Q: An arginine on Stage III sporulation protein D, from Eubacteriales, sits where the loops of a nanobody binder meet. What surrounds it?

The target sequence: MERNIERILREARYVLENKCTVREGAKKFGVSKSTFHADITYKLKDVDKETYEKVQRLMDYHFSIRHLRGGEATKRKYKQSKTPV

The starting binder: QVQLVESGGGLVQAGGSLRLACIASGRTFSELDMAWFRQAPGKEREFVAAIDDDGDDIYYGESVKGRFTISRDNAKNTVYLQMNRLKPEDTAVYFCAASEYYAPDPYNPGLYDFWGQGTQVTVSS

Folding the sequences together gives this model.
Amino acid sequence: MERNIERILREARYVLENKCTVREGAKKFGVSKSTFHADITYKLKDVDKETYEKVQRLMDYHFSIRHLRGGEATKRKYKQSKTPV
Amino acid sequence: QVQLVESGGGLVQAGGSLRLACIASGRTFSELDMAWFRQAPGKEREFVAAIDDDGDDIYYGESVKGRFTISRDNAKNTVYLQMNRLKPEDTAVYFCAASEYYAPDPYNPGLYDFWGQGTQVTVSS
Repeated sequence: MERNIERILREARYVLENKCTVREGAKKFGVSKSTFHADITYKLKDVDKETYEKVQRLMDYHFSIRHLRGGEATKRKYKQSKTPV
Repeated sequence: QVQLVESGGGLVQAGGSLRLACIASGRTFSELDMAWFRQAPGKEREFVAAIDDDGDDIYYGESVKGRFTISRDNAKNTVYLQMNRLKPEDTAVYFCAASEYYAPDPYNPGLYDFWGQGTQVTVSS
């Protein structure tokens, strides 16, 4: 229980400080993407709701610009880098 | 840009097996989350199976769980759907789909940005 809480908080802090995606965070912490996603969503919500809300806004932002980050860079460039936290 | 080409569909008797393949080109396959969806005439597109970019996370629709197996071969840029104990209800066009972003809700077709043209699977009784 407490070891999981420490990992969850470290993952959340890393996400907020580095504005990282789930793929990037999972690689950093050596866990599967589904484990990392669960850690920073519903597990984090049970640990620290305020931090969860910040992380969730960042995840929503990453999704909204996914075409600009990946293979959709041909005609579209976002006007500014915007993080919801 | 990602291009997806499905193959392996056809006509098969109930109880039989088919193996679908989907070959991806134009992007690094090892960074794609992959899925199979299907659509029968007059019905909405239904989630079948999904596998994430490195194979750590695998998901199945309830109607195919235990009968279908999704797998991937990153060296061949290919995702497979092994379909066993086929039923007439499995008759549909099967579509391969891909996302360059992690798809935390693999059941939602709106999370996939790239789609193949589909391959017909017909299961006769």

A: That is target R23, which, with nearby K33, faces a cluster of binder aspartates. The binder's CDR3 loop lays tyrosines against the target's helices, around V22, H37, H62, F63 and R66. Numbering runs sequentially along each chain, without an antibody scheme. All structures and binding effects here are computed estimates, untested by experiment.

Q: Binder D33 forms a salt bridge with target R23, while binder E100 hydrogen-bonds to R23 through its backbone and rests on target G70. Say whether D33->L with E100->T raises predicted binding.

A: It doesn't; it lowers it. The variant has no reliable docking position. Removing negative charge beside R23 is a plausible cause, though either replacement could be responsible.

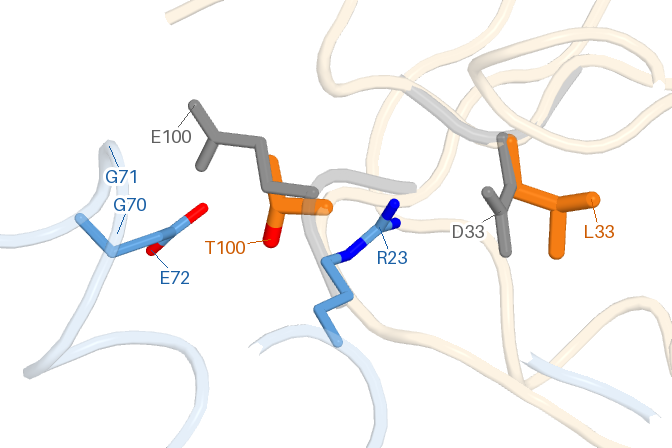
D33->L and E100->T are overlaid on the earlier pose, with old side chains gray, new ones orange, and target R23, G70, G71 and E72 blue. Dashes in these pictures mark polar contacts in a single prediction; the discussion ignores those that don't recur across predictions.

Q: Binder Y102 lies against target V22, K33 and H37. Tell me whether Y102->K, with D33->S at the R23 salt bridge, leaves modeled binding better or worse.

A: Worse, and the new contacts are uncertain. Lysine would bring positive charge near target K33, and serine cannot supply the aspartate's charge.

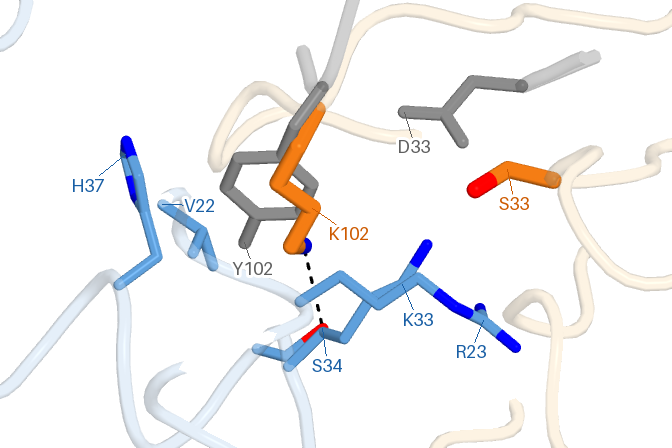
Y102->K and D33->S are shown with target V22, R23, K33 and H37.

Q: Binder T28 has no lasting contact, E31 grazes target R23, and D57 hydrogen-bonds to target S34. Do T28->P, E31->D and D57->E together reduce predicted affinity?

A: No, they leave it about as is. P28 stays free, D31 still grazes R23, and E57 keeps the S34 bonds. Both acids apparently tolerate a change in length.

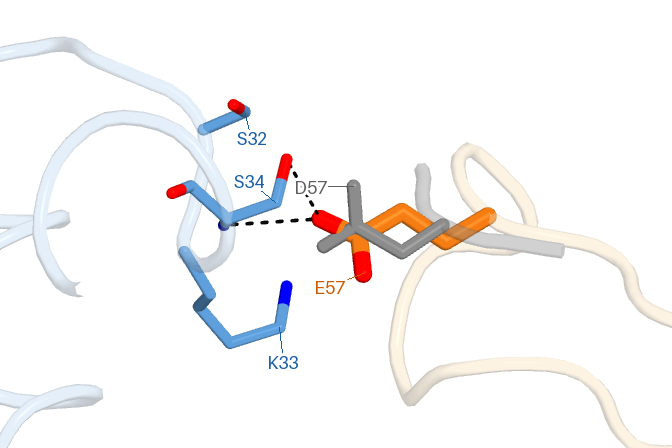
D57->E appears beside target S32, K33 and S34.

Q: Binder Y101 touches target T21, H62, F63 and R66, and its backbone bonds to R23. Y102 covers target V22, K33 and H37. Does a variant with Y101->F and Y102->H hold on more tightly?

A: Seemingly not; its predicted grip loosens, and its placement is unclear. Keeping rings is apparently insufficient: either tyrosine's hydroxyl, or the larger ring at 102, may matter.

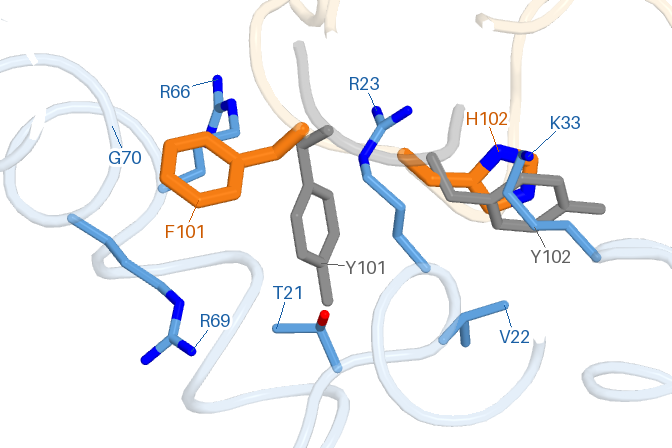
Y101->F and Y102->H are drawn with target T21, V22, R23, K33 and R66.

Q: Take just T28->P and E31->D, at the free position and the one brushing target R23. Does this step weaken or strengthen the modeled grip?

A: Neither; it is essentially unchanged. The backbone of D31 now hydrogen-bonds to R23, without evident benefit.

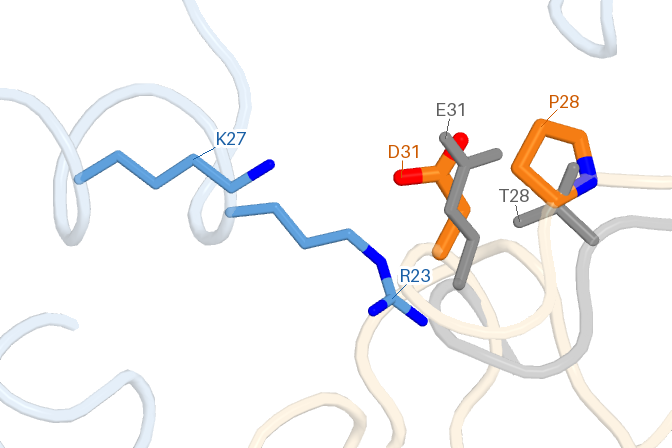
E31->D and T28->P are shown with target R23 and K27.

Q: Binder P104 rests on target H37. Say whether P104->S raises predicted binding when joined by T28->P at the free position and D57->E at the contact with target S34.

A: It doesn't; binding is flat. S104 still meets H37, and E57 adds a bond to the backbone of target K33, so the interface changes little. The starting design remains the current lead.

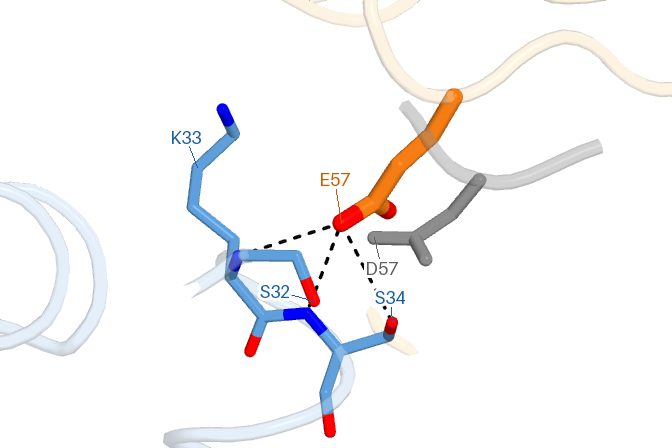
D57->E is pictured against target S32, K33 and S34.

Q: Binder S99, like E31, only skims target R23, and T28 is free. Tell me whether S99->I, T28->P and E31->D leave binding better or worse than the current lead.

A: Better, by prediction, and all three are carried forward. I99 settles against target F63 and R66. The D31 backbone bonds to R23 while binder E100 loses its own such bond, and binder D56 gains a salt bridge with target K33. Since the other two replacements were neutral without it, isoleucine probably makes the difference, by covering the phenyl ring and the arginine's hydrocarbon stem.

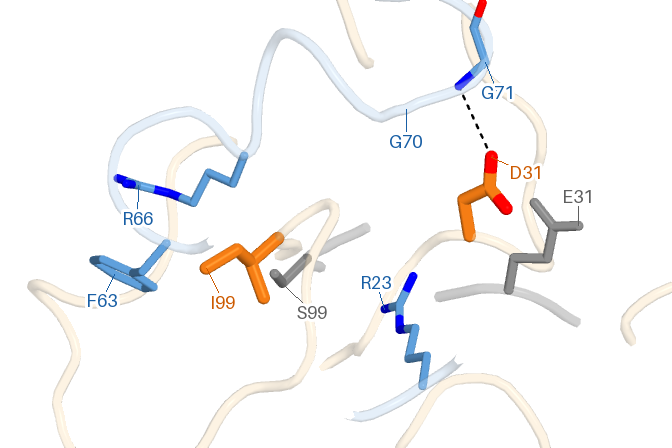
S99->I and E31->D are shown with target R23, F63 and R66.

Q: Binder I99 and Y101 now share target F63 and R66, and D57 bonds to target S34. Do I99->A, Y101->D and D57->E reduce expected affinity?

A: Yes, sharply, and no dependable pose emerges. D57->E was tolerated earlier, so stripping large side chains from the F63 patch is the likelier cause.

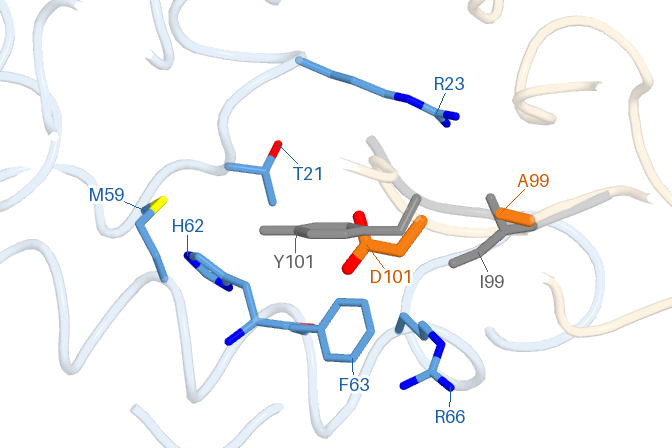
Y101->D and I99->A are overlaid on the earlier pose near target T21, H62, F63 and R66.

Q: Binder D53 forms salt bridges with target R23 and K33. Does a variant with D53->Y, plus D57->S at the contact with target S34, hold on more tightly?

A: Seemingly not; its computed grip loosens greatly. Y53 touches R23 and K33 but cannot pair with their charges, S57 loses steady contact, and binder Y101 loses its backbone bond to R23. Bulk seems a poor substitute for charge, and serine may be too short.

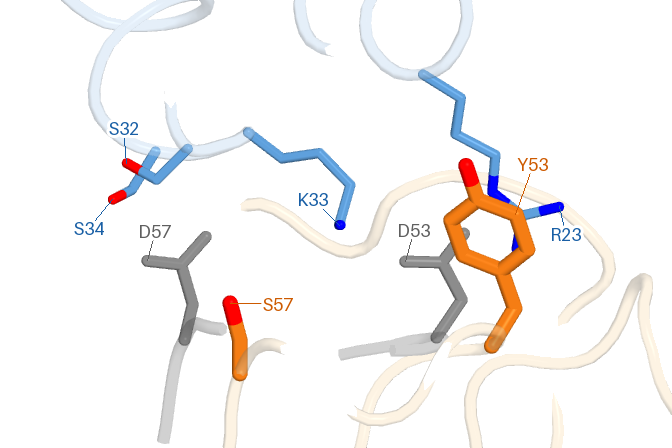
D53->Y and D57->S appear with target R23, S32, K33 and S34.

Q: Binder D31 bonds through its backbone to target R23, D52 pairs with target K33, and D53 pairs with both. Do D31->S, D52->Q and D53->Q weaken or strengthen the predicted grip?

A: They weaken it severely, leaving the pose unresolved. These side chains can hydrogen-bond but are neutral, which suggests this basic patch needs opposing charge.

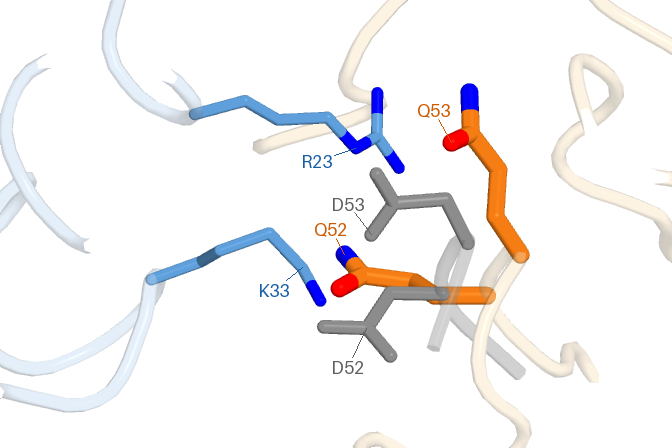
D53->Q and D52->Q are drawn beside target R23 and K33.

Q: Binder D54 also pairs with target K33. Say whether D54->R raises modeled binding alongside D31->N and D53->E, at those same contacts.

A: It doesn't; it lowers it greatly, with no trustworthy placement. Arginine probably repels K33, although the longer acid at 53 or the neutral residue at 31 could contribute.

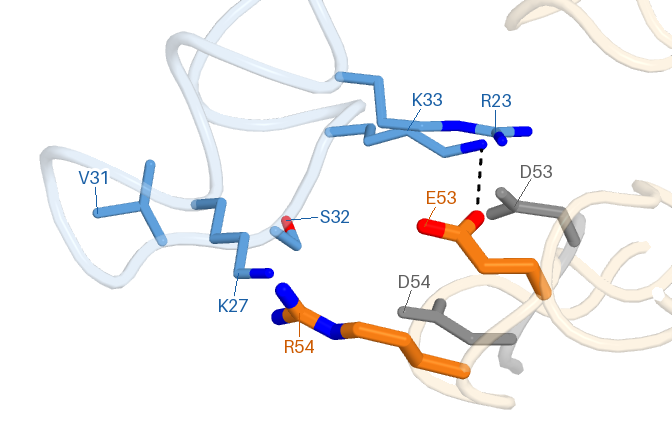
D53->E and D54->R are shown near target R23, K27 and K33.

Q: Binder D113 forms a salt bridge with target R66, and Y102 sits against target V22, K33 and H37. Tell me whether Y102->W with D113->Q leaves predicted binding better or worse.

A: Much worse, and the contacts cannot be assigned. Tryptophan may crowd the site, the lost charge may hurt, or both.

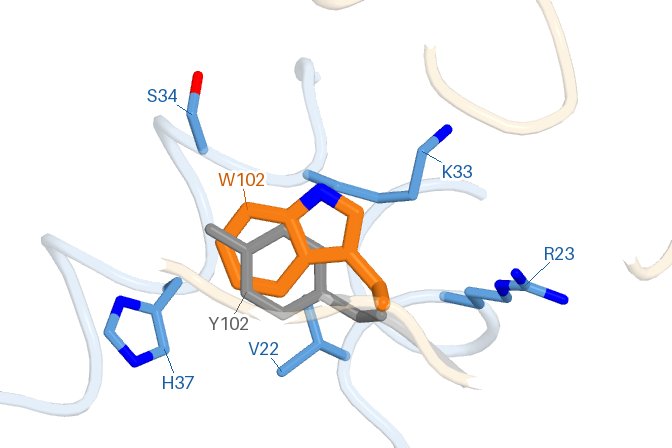
Y102->W is pictured with target V22, K33 and H37.

Q: Binder D33 pairs with target R23, while binder F114 has no consistent partner. Do D33->R and F114->Y reduce computed affinity?

A: Yes, they reduce it. Y114 touches and hydrogen-bonds to target H67, but R33 hardly meets R23. Binder Y101 loses its contact with target T21 and its R23 bond, and binder D57 no longer nestles against target S34. Repulsion between the arginines plausibly outweighs anything Y114 adds.

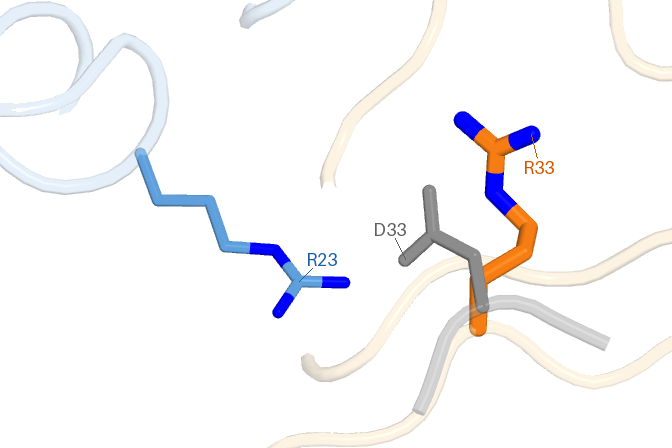
D33->R is shown beside target R23.

Q: Binder P28 has no stable contact, whereas Y102 meets target V22, K33 and H37. Does a variant with P28->L and Y102->S hold on more tightly?

A: Seemingly not; its predicted grip is far looser, with no settled pose. Serine probably leaves bare the surface that the ring covered, though the proline's removal is not separated out.

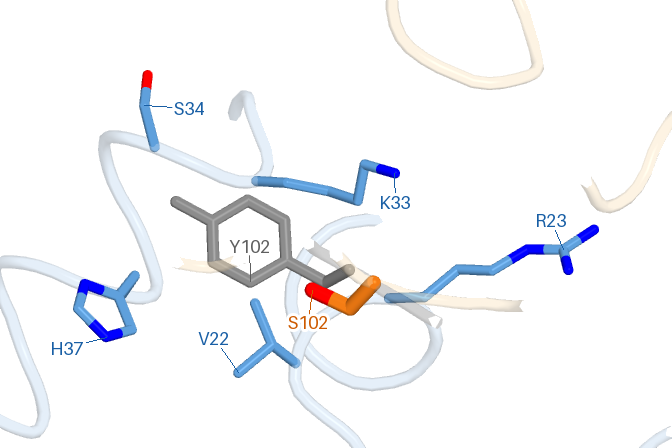
Y102->S appears with target V22, K33 and H37.

Q: Binder D57 still bonds to target S34, and P104 rests on target H37. Do D57->E and P104->S weaken or strengthen the current lead's modeled grip?

A: They strengthen it, and both are kept. E57 holds S34 and reaches the backbone of target K33, while S104 stays on H37. Binder E100 gains a hydrogen bond to target H67, though binder D56 loses its K33 bridge and Y101 its contact with target T21. Longer reach or a more flexible CDR3 may help. This pair was neutral before D31 and I99 were present, so its value seems to depend on context.

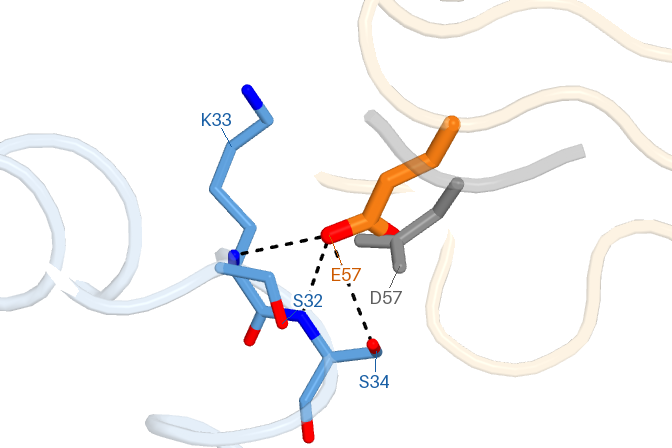
D57->E is drawn with target S32, K33 and S34.

Q: Binder E57 now bonds to target K33 and S34, and Y101 contacts target R23, H62, F63 and R66. Say whether E57->Q with Y101->F raises predicted binding.

A: It doesn't; it lowers it. F101 keeps the tyrosine's contacts. Q57 still bonds to the S34 side chain but loses the target's backbone, and binder E100 loses its bond to target H67. A carboxylate probably suits those backbone NH groups better, although the missing tyrosine hydroxyl could also count.

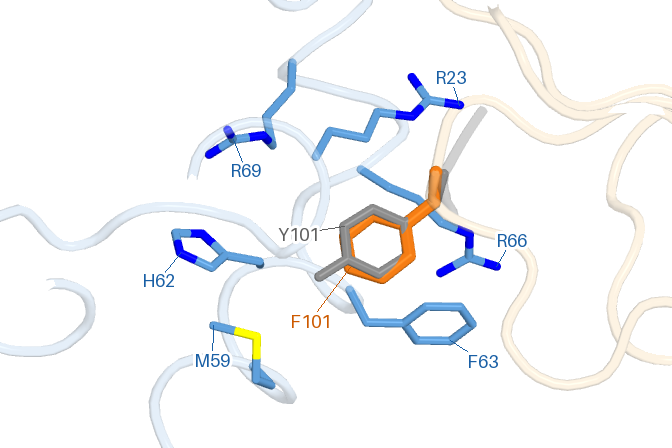
Y101->F is shown among target R23, H62, F63 and R66.

Q: Binder R27 now bonds to the backbone of target H67, D52 pairs with target K33, and Y102 covers target V22, K33 and H37. Tell me whether R27->L, D52->Q and Y102->Q leave expected binding better or worse.

A: Far worse, with no convincing bound arrangement. Hydrogen bonding, charge pairing and ring packing are all disturbed at once, so no single replacement can be blamed.

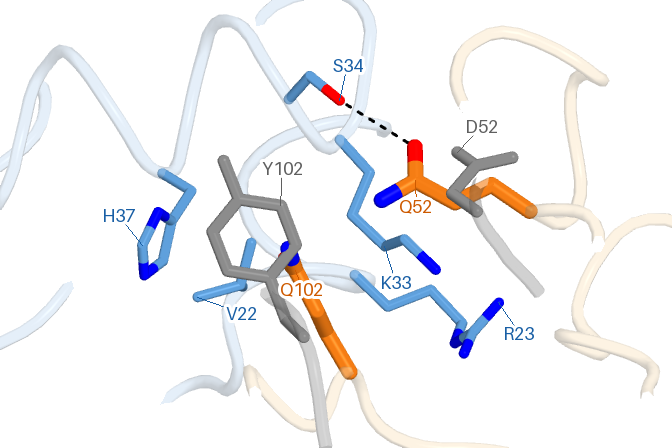
Y102->Q and D52->Q appear near target V22, R23, K33 and H37.

Q: Neither binder P109 nor L111 steadily touches the target in the current lead. Do P109->E and L111->M reduce predicted affinity?

A: No, they raise it, and both are kept. Neither new residue makes steady contact, so direct interactions don't explain the gain. Elsewhere, binder E57 adds a bond to target S32, I99 picks up contact with target F63, and Y101 returns to target T21, perhaps because CDR3 settles differently.

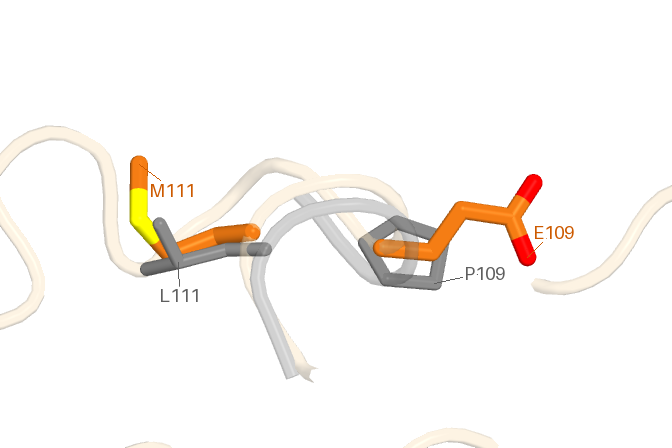
L111->M and P109->E are shown, with no target residue close enough to draw.

Q: Which design comes out best overall?

A: This one: QVQLVESGGGLVQAGGSLRLACIASGRPFSDLDMAWFRQAPGKEREFVAAIDDDGDEIYYGESVKGRFTISRDNAKNTVYLQMNRLKPEDTAVYFCAAIEYYASDPYNEGMYDFWGQGTQVTVSS

It carries T28->P, E31->D, D57->E, S99->I, P104->S, P109->E and L111->M. It is predicted to bind far better than the starting design, with moderate confidence in the modeled interface.

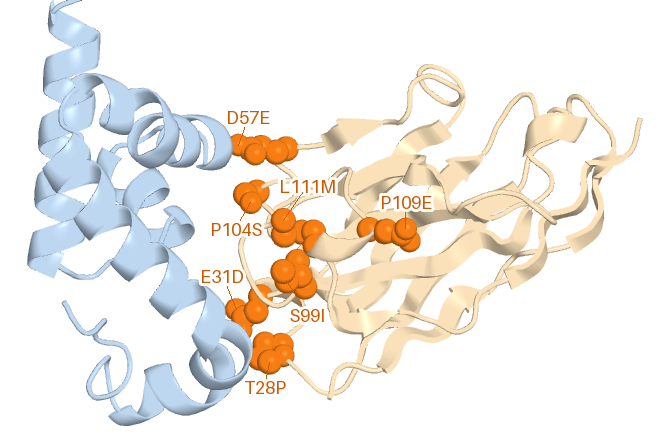
The whole final complex has the target pale blue, the binder pale orange, and side chains that differ from the start as orange spheres.

Q: What does this target want from a binder?

A: The predictions favor acids at binder positions 33, 52, 53 and 54, facing target R23 and K33, and a carboxylate at 57, glutamate in the best design, bonding to target S32 through S34. They favor hydrophobic I99 beside Y101 on target F63 and R66, and Y102 against target V22, K33 and H37, with binder D113 retained opposite R66. Serine at 104, glutamate at 109 and methionine at 111 accompany gains, possibly indirectly.

They disfavor neutralizing or reversing the acidic cluster, shrinking the residues on the F63 patch, and replacing either tyrosine. Because the replacements come in groups, the evidence is firmer for these patches than for any single position.